# Shaping a minibinder for a stress-response A/B barrel protein

A surface that mixes oily side chains with charged and polar ones poses a chemical dilemma. A binder benefits from shielding the oily groups from water, but pays for any polar group it buries without a partner. The target here, a stress-response A/B barrel domain-containing protein from the Terrabacteria group, presents such a surface.

Target sequence: MIHHVVSWTVREDLDRTATIEHVRELLTGLVGTIGSIRSLEVVDNVAYPGKNQDLAVVATFDDLAGLDEYQFHPDHQAAAAEIRELVTGRAAIDWES

Starting binder sequence: SLRMRMLLKELESLIEEVLKEAKKYANPDQMQFFELILGQILQGAEKSGDEEMTEEVIRILGKAFDNFVKSKSVEGMMEDVKKLYRKYFGV

The 91-residue binder meets the target through helix 2, helix 4 and its C-terminal loop. Each design changes the parent sequence, meaning the best binder so far, and is compared with it. All structures and effects on binding are a prediction model's presumably sensible guesses, and none has been measured.

## 1. p.Gln40Phe

In binder helix 2, Gln40 hydrogen-bonds to target Arg84 and the backbone of target Gln77. With phenylalanine here, computed binding holds about level, and the parent sequence stays. The ring rests against target Gln77 and Ala81 while hydrogen bonds appear elsewhere, which may offset those lost.

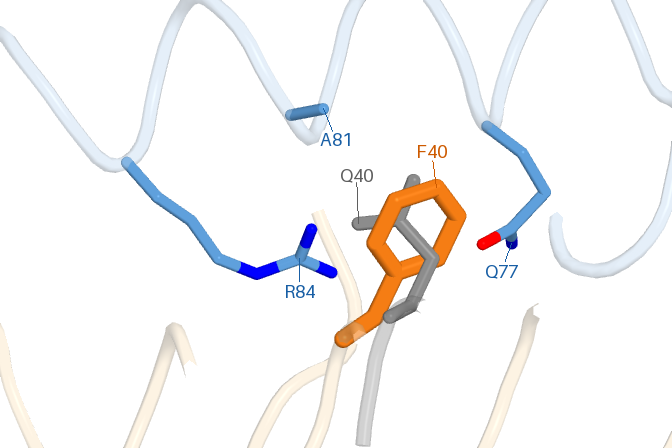
Binder p.Gln40Phe beside target Gln77, Ala81 and Arg84, with the old side chain gray, the new one orange and target residues blue. The close-ups each come from a single predicted structure, whose polar contacts are dashed; the text counts only contacts that most of the models share.

## 2. p.Phe89Ser

Serine replaces Phe89 of binder helix 4, whose backbone hydrogen-bonds to target Arg84. The design underperforms in silico and cannot be placed reliably on the target. Serine has the same backbone, so the ring may matter for holding the helix end in position.

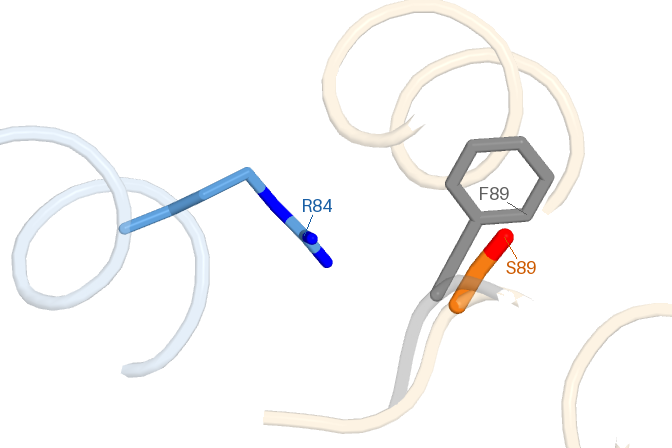
Binder p.Phe89Ser with target Arg84.

## 3. p.Gln40Tyr and p.Arg86Asn

Binder Gln40, bonded to target Gln77 and Arg84, becomes tyrosine. In helix 4, asparagine replaces Arg86, which forms a salt bridge with target Asp68 and leans on target Phe72. The predicted loss is large, and the binding geometry becomes uncertain. Since position 40 tolerates phenylalanine, suspicion falls on the missing arginine, though neither change is tested alone.

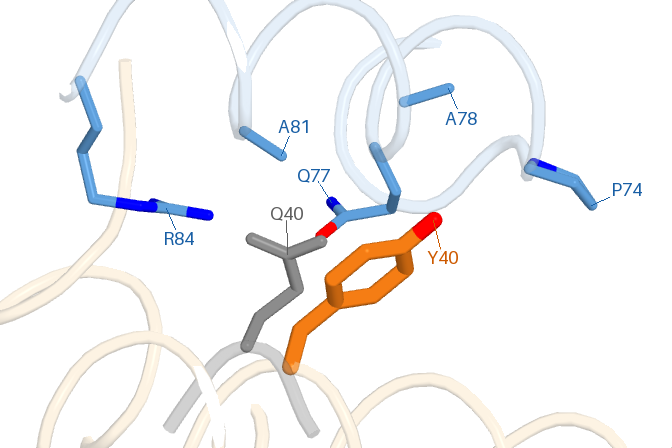
Binder p.Gln40Tyr near target Gln77, Ala81 and Arg84.

## 4. p.Gly90Asp

Aspartate replaces Gly90 in the binder's terminal loop, which reaches target Arg90 only through a backbone hydrogen bond. Computed binding goes up sharply, and this becomes the parent sequence. Binder Asp90 lies against target Arg90 and forms a salt bridge with it, while binder Val91 gains contact with target Arg84. Charge pairing probably drives the gain, perhaps helped by a less flexible tail.

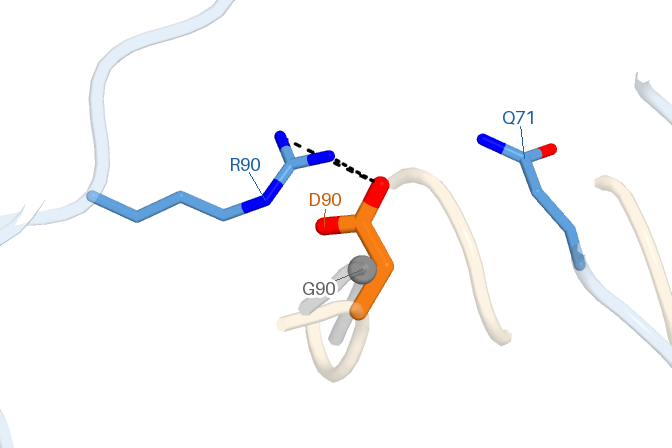
Binder p.Gly90Asp with target Gln71 and Arg90.

## 5. p.Leu36Ala and p.Phe89Ala

Two binder residues become alanine: Leu36, which touches target Pro74 and Gln77 from helix 2, and Phe89, with its backbone bond to target Arg84. The modelled interaction gets much weaker. No dependable arrangement emerges, and lost hydrophobic bulk at either position could be responsible.

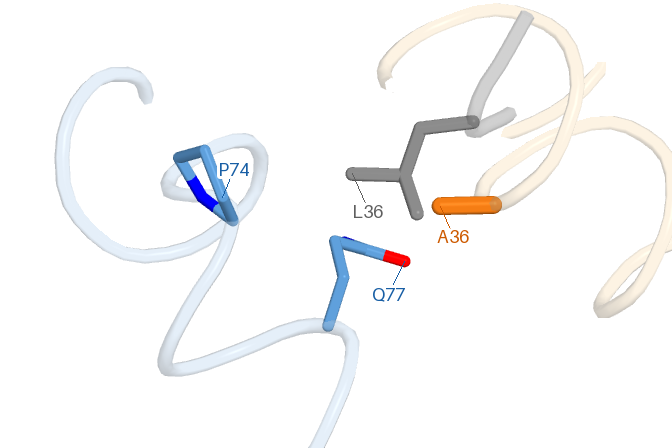
Binder p.Leu36Ala with target Pro74 and Gln77.

## 6. p.Phe89Gln and p.Val91Trp

Binder Phe89, backbone-bonded to target Arg84, becomes glutamine. Tryptophan replaces the terminal Val91, which nestles among target Trp8, Ala80, Ile83 and Arg84. Together they are predicted to be very harmful.

Gln89 hydrogen-bonds to target Gln71 and Arg90, and Trp91 adds contact with target His76. However, binder Lys82 loses its salt bridge to target Asp68, and binder Tyr85 its hydrogen bond to target Arg84. The new contacts may come at the price of displacing helix 4.

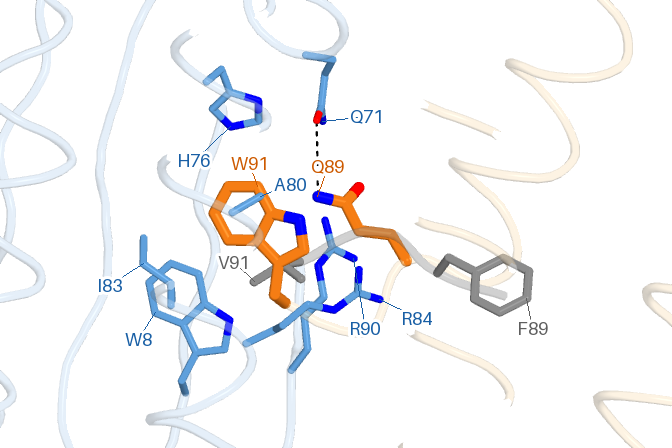
Binder p.Phe89Gln and p.Val91Trp among target Trp8, Gln71, His76, Arg84 and Arg90.

## 7. p.Phe33Asn

Asparagine replaces Phe33 of binder helix 2, whose ring meets that of target Phe72. Computed binding goes down steeply. Asn33 only grazes target Pro74, and binder Tyr85 loses its hydrogen bonds to the target. A small amide probably cannot supply the aromatic packing that steadies this region.

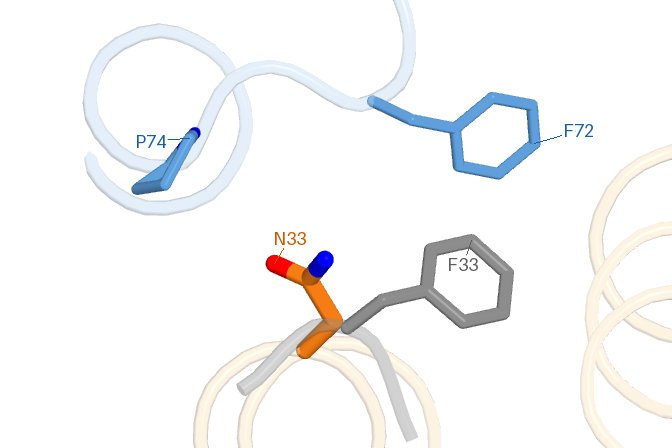
Binder p.Phe33Asn with target Phe72 and Pro74.

## 8. p.Lys47Leu and p.Val91Met

Lys47 of binder helix 2, salt-bridged to target Glu85, becomes leucine. Binder Val91, in the pocket of target Trp8, Ala80, Ile83 and Arg84, becomes methionine. The pair outperforms in silico, and both changes enter the parent sequence.

Leu47 lies along target Arg84 and Glu85, while Met91 keeps the pocket contacts and adds a backbone hydrogen bond to target Arg90. Even charged side chains have carbon stems, so better nonpolar packing is plausible at either site, but the credit cannot be divided.

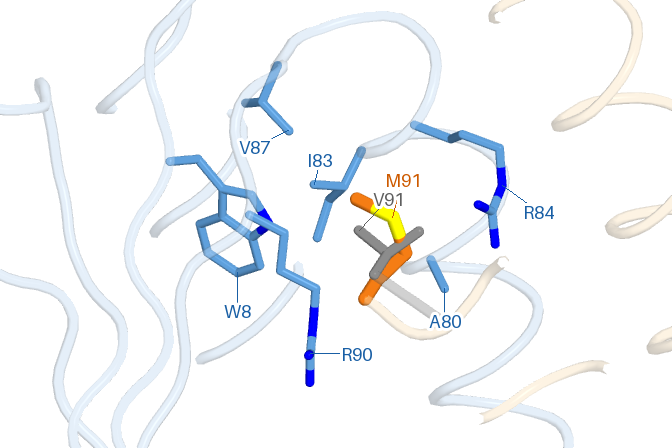
Binder p.Val91Met among target Trp8, Ala80, Ile83, Arg84 and Arg90.

## 9. p.Gln32Glu and p.Arg86Lys

Glutamate replaces Gln32, which touches target Pro74 from binder helix 2, and lysine replaces binder Arg86, the partner of target Asp68 and Phe72. A large predicted loss follows. Both positions keep their contacts, and only the touch of binder Leu36 on target Gln77 disappears, so the contacts explain little.

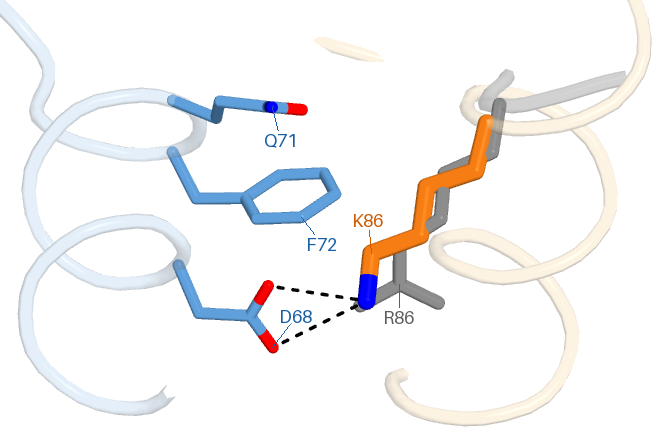
Binder p.Arg86Lys with target Asp68, Gln71 and Phe72.

## 10. p.Lys82Met and p.Met91Leu

Lys82 of binder helix 4, which pairs with target Asp68 and touches target Phe72, becomes methionine. Binder Met91, in the pocket by target Trp8, becomes leucine. This design underperforms badly in silico, with no trustworthy placement. Either the lost charge or leucine's different branching could be the cause.

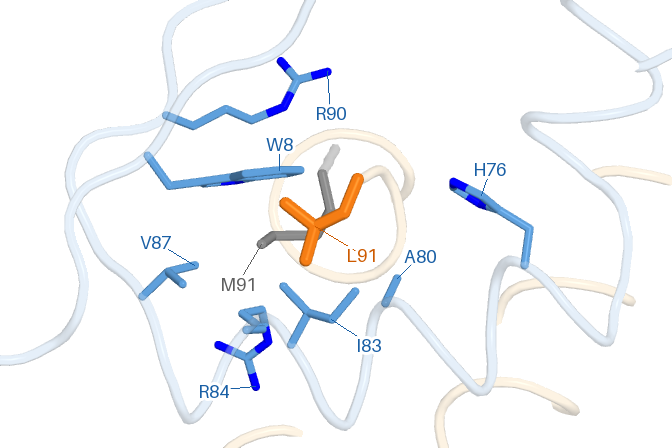
Binder p.Met91Leu among target Trp8, Ala80, Ile83 and Arg84.

## 11. p.Gln40Asn

Binder Gln40 now hydrogen-bonds to target Gln77 and Arg84 and touches target Ala80 and Ala81. Shortening it to asparagine is predicted to be helpful, and the change joins the parent sequence. Asn40 keeps the bonds to the backbone and side chain of target Gln77. Binder Gln43 gains a hydrogen bond to target Arg84, and binder Tyr85 regains one to target Gln77, suggesting that the shorter amide leaves its neighbours room.

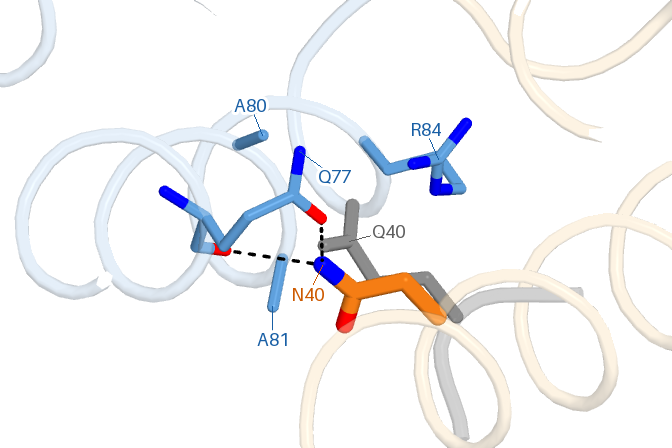
Binder p.Gln40Asn with target Gln77, Ala80, Ala81 and Arg84.

## 12. p.Leu36Phe and p.Leu47Tyr

Aromatic residues replace binder Leu36, against target Pro74, and binder Leu47, against target Arg84 and Glu85. The modelled interaction gets far weaker. Phe36 adds contact with target Gln77, and Tyr47 trades target Arg84 for target Arg11. One or both rings may be too bulky, but the contacts offer no clear explanation.

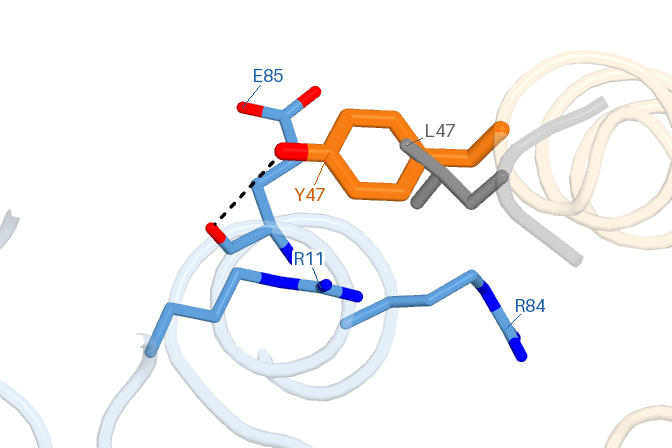
Binder p.Leu47Tyr with target Arg11, Arg84 and Glu85.

## 13. p.Arg86Lys and p.Met91Ile

Binder Arg86, beside target Asp68 and Phe72, becomes lysine, while Met91, in the pocket by target Trp8, becomes isoleucine. The combination is predicted to be harmless, though it is not carried forward. Both residues keep their partners, probably because charge and hydrophobicity are conserved. This hints that Glu32 contributes to the loss in design 9, although the parent sequences differ.

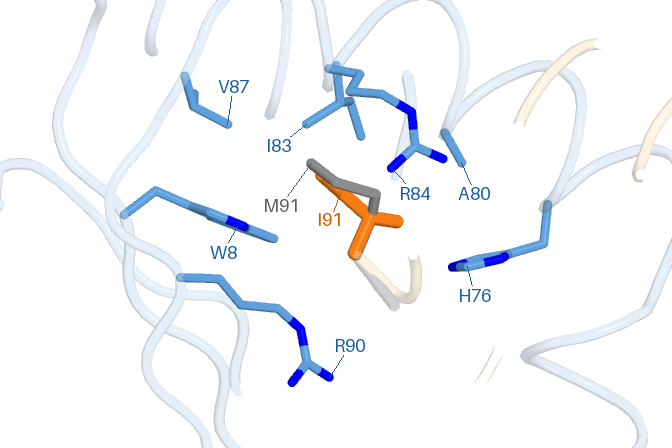
Binder p.Met91Ile among target Trp8, Ala80, Ile83 and Arg84.

## 14. p.Tyr85Ile

From binder helix 4, Tyr85 rests on target Phe72 and Gln77 and hydrogen-bonds to target Gln77 and Arg84. Isoleucine here brings a large predicted loss. It retains only the contact with target Phe72, presumably because it lacks both tyrosine's reach and its hydroxyl.

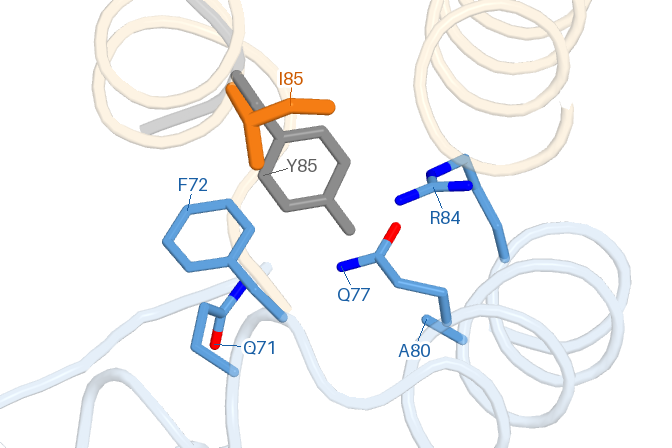
Binder p.Tyr85Ile with target Phe72, Gln77 and Arg84.

## 15. p.Gln43Tyr

Tyrosine replaces Gln43 of binder helix 2, which hydrogen-bonds to target Arg84, Glu85 and the Ala81 backbone. Computed binding goes down. Tyr43 engages only target Glu85, suggesting that a rigid ring cannot serve several partners as a flexible amide does.

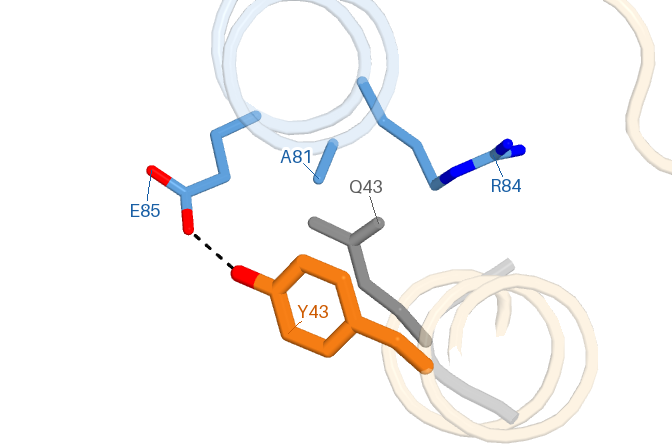
Binder p.Gln43Tyr with target Ala81, Arg84 and Glu85.

## 16. p.Met91Ile

Binder Met91, contacting target Trp8, Ala80, Ile83 and Arg84, now becomes isoleucine on its own. The modelled interaction is essentially unchanged, and the parent sequence keeps methionine. Ile91 misses target Trp8 but covers the rest of the pocket, which apparently suffices.

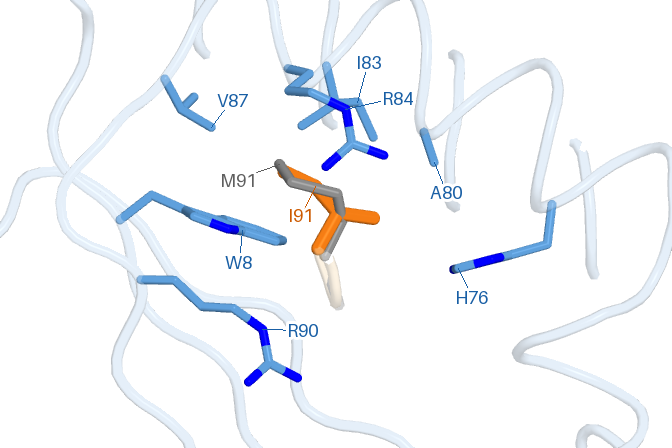
Binder p.Met91Ile with target Trp8, Ala80, Ile83 and Arg84.

## 17. p.Asn40Met

Methionine replaces binder Asn40, which hydrogen-bonds to target Gln77. The change is predicted to be strongly harmful. Met40 settles on target Ala80 and Ala81, and binder Gln43 loses its hold on that Ala81. Phenylalanine also forgoes hydrogen bonds in design 1, without penalty, so the cost here may lie in disrupting the network that forms around asparagine.

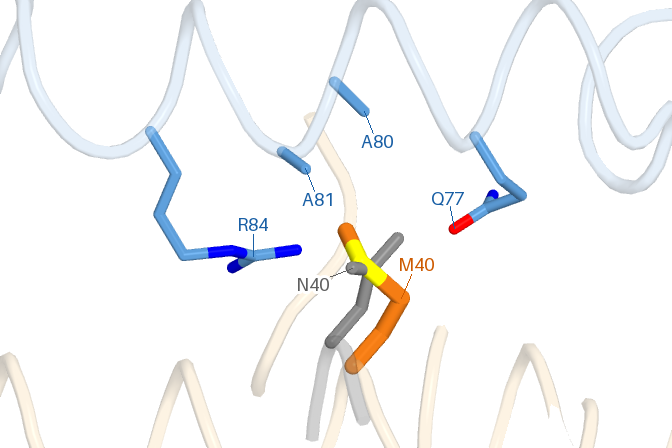
Binder p.Asn40Met with target Gln77, Ala80, Ala81 and Arg84.

## 18. p.Ile37Thr

Ile37 of binder helix 2, touching target Phe72 and Gln77, becomes threonine. Computed binding hardly moves, and the parent sequence stands. Thr37 still meets target Phe72, so its lost contact with target Gln77 seems dispensable.

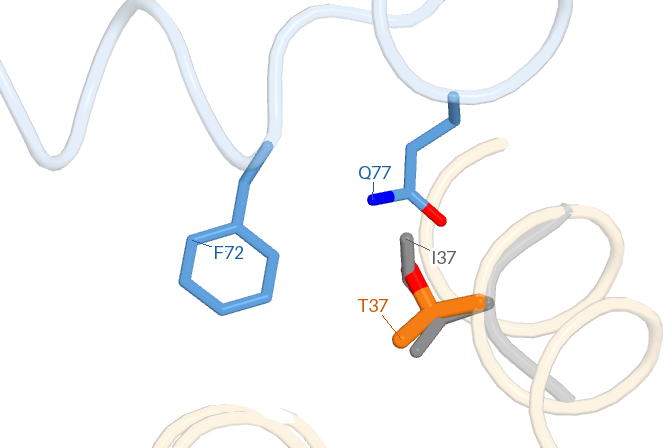
Binder p.Ile37Thr with target Phe72 and Gln77.

## 19. p.Leu36Lys and p.Asp90Pro

Lysine replaces binder Leu36, against target Pro74, and proline replaces binder Asp90, salt-bridged to target Arg90. There is no clear predicted gain or loss, and neither change is kept. Lys36 touches target Pro74 and Gln77, while Pro90 retains packing and a backbone bond with target Arg90. Restraining the tail may therefore matter alongside charge, unless Lys36 masks a loss.

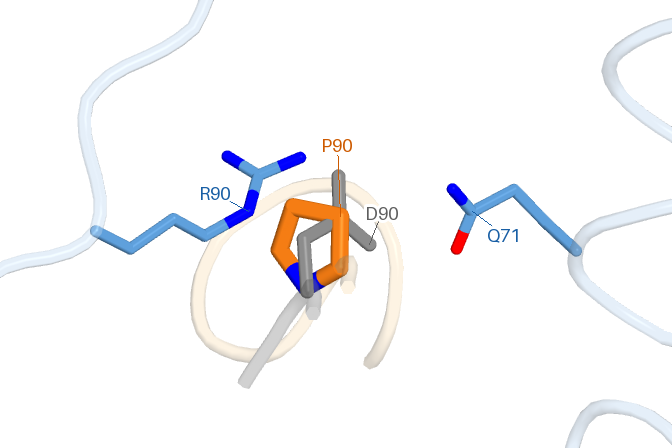
Binder p.Asp90Pro with target Gln71 and Arg90.

## The best sequence and what the target wants

Design 11 is the best overall. Carrying p.Gln40Asn, p.Lys47Leu, p.Gly90Asp and p.Val91Met, it far outperforms the start in silico.

Final binder sequence: SLRMRMLLKELESLIEEVLKEAKKYANPDQMQFFELILGNILQGAELSGDEEMTEEVIRILGKAFDNFVKSKSVEGMMEDVKKLYRKYFDM

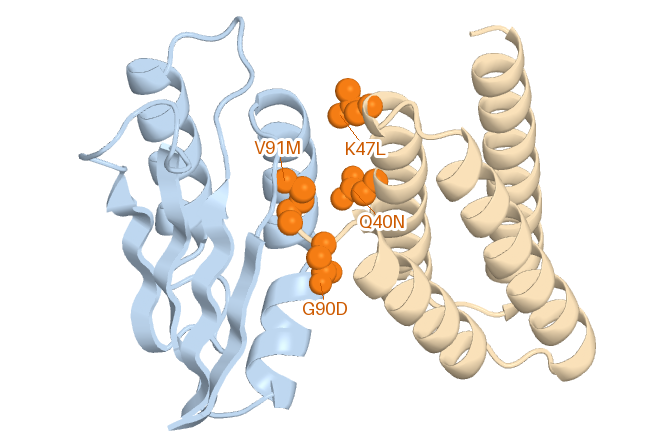
The final complex, with the target pale blue, the binder pale orange and side chains that differ from the start as orange spheres.

The predictions favor aromatic binder residues, Phe33 and Tyr85, against target Phe72, and apparently positive charges at binder positions 82 and 86 facing target Asp68. Along helix 2, they favor a short amide at 40 for target Gln77 and a longer one at 43 for target Ala81, Arg84 and Glu85. Leucine fits at binder position 47, and position 37 tolerates threonine.

At the binder's tail, they favor Phe89, then aspartate (or possibly proline) in place of glycine opposite target Arg90, then methionine or isoleucine in the pocket by target Ile83.

They argue against removing the binder's rings at 33, 85 or 89, and against methionine at 40 or tyrosine at 43. Glutamate at 32, rings at 36 or 47, and tryptophan or leucine at 91 also deserve caution, although those predicted losses come only from paired changes.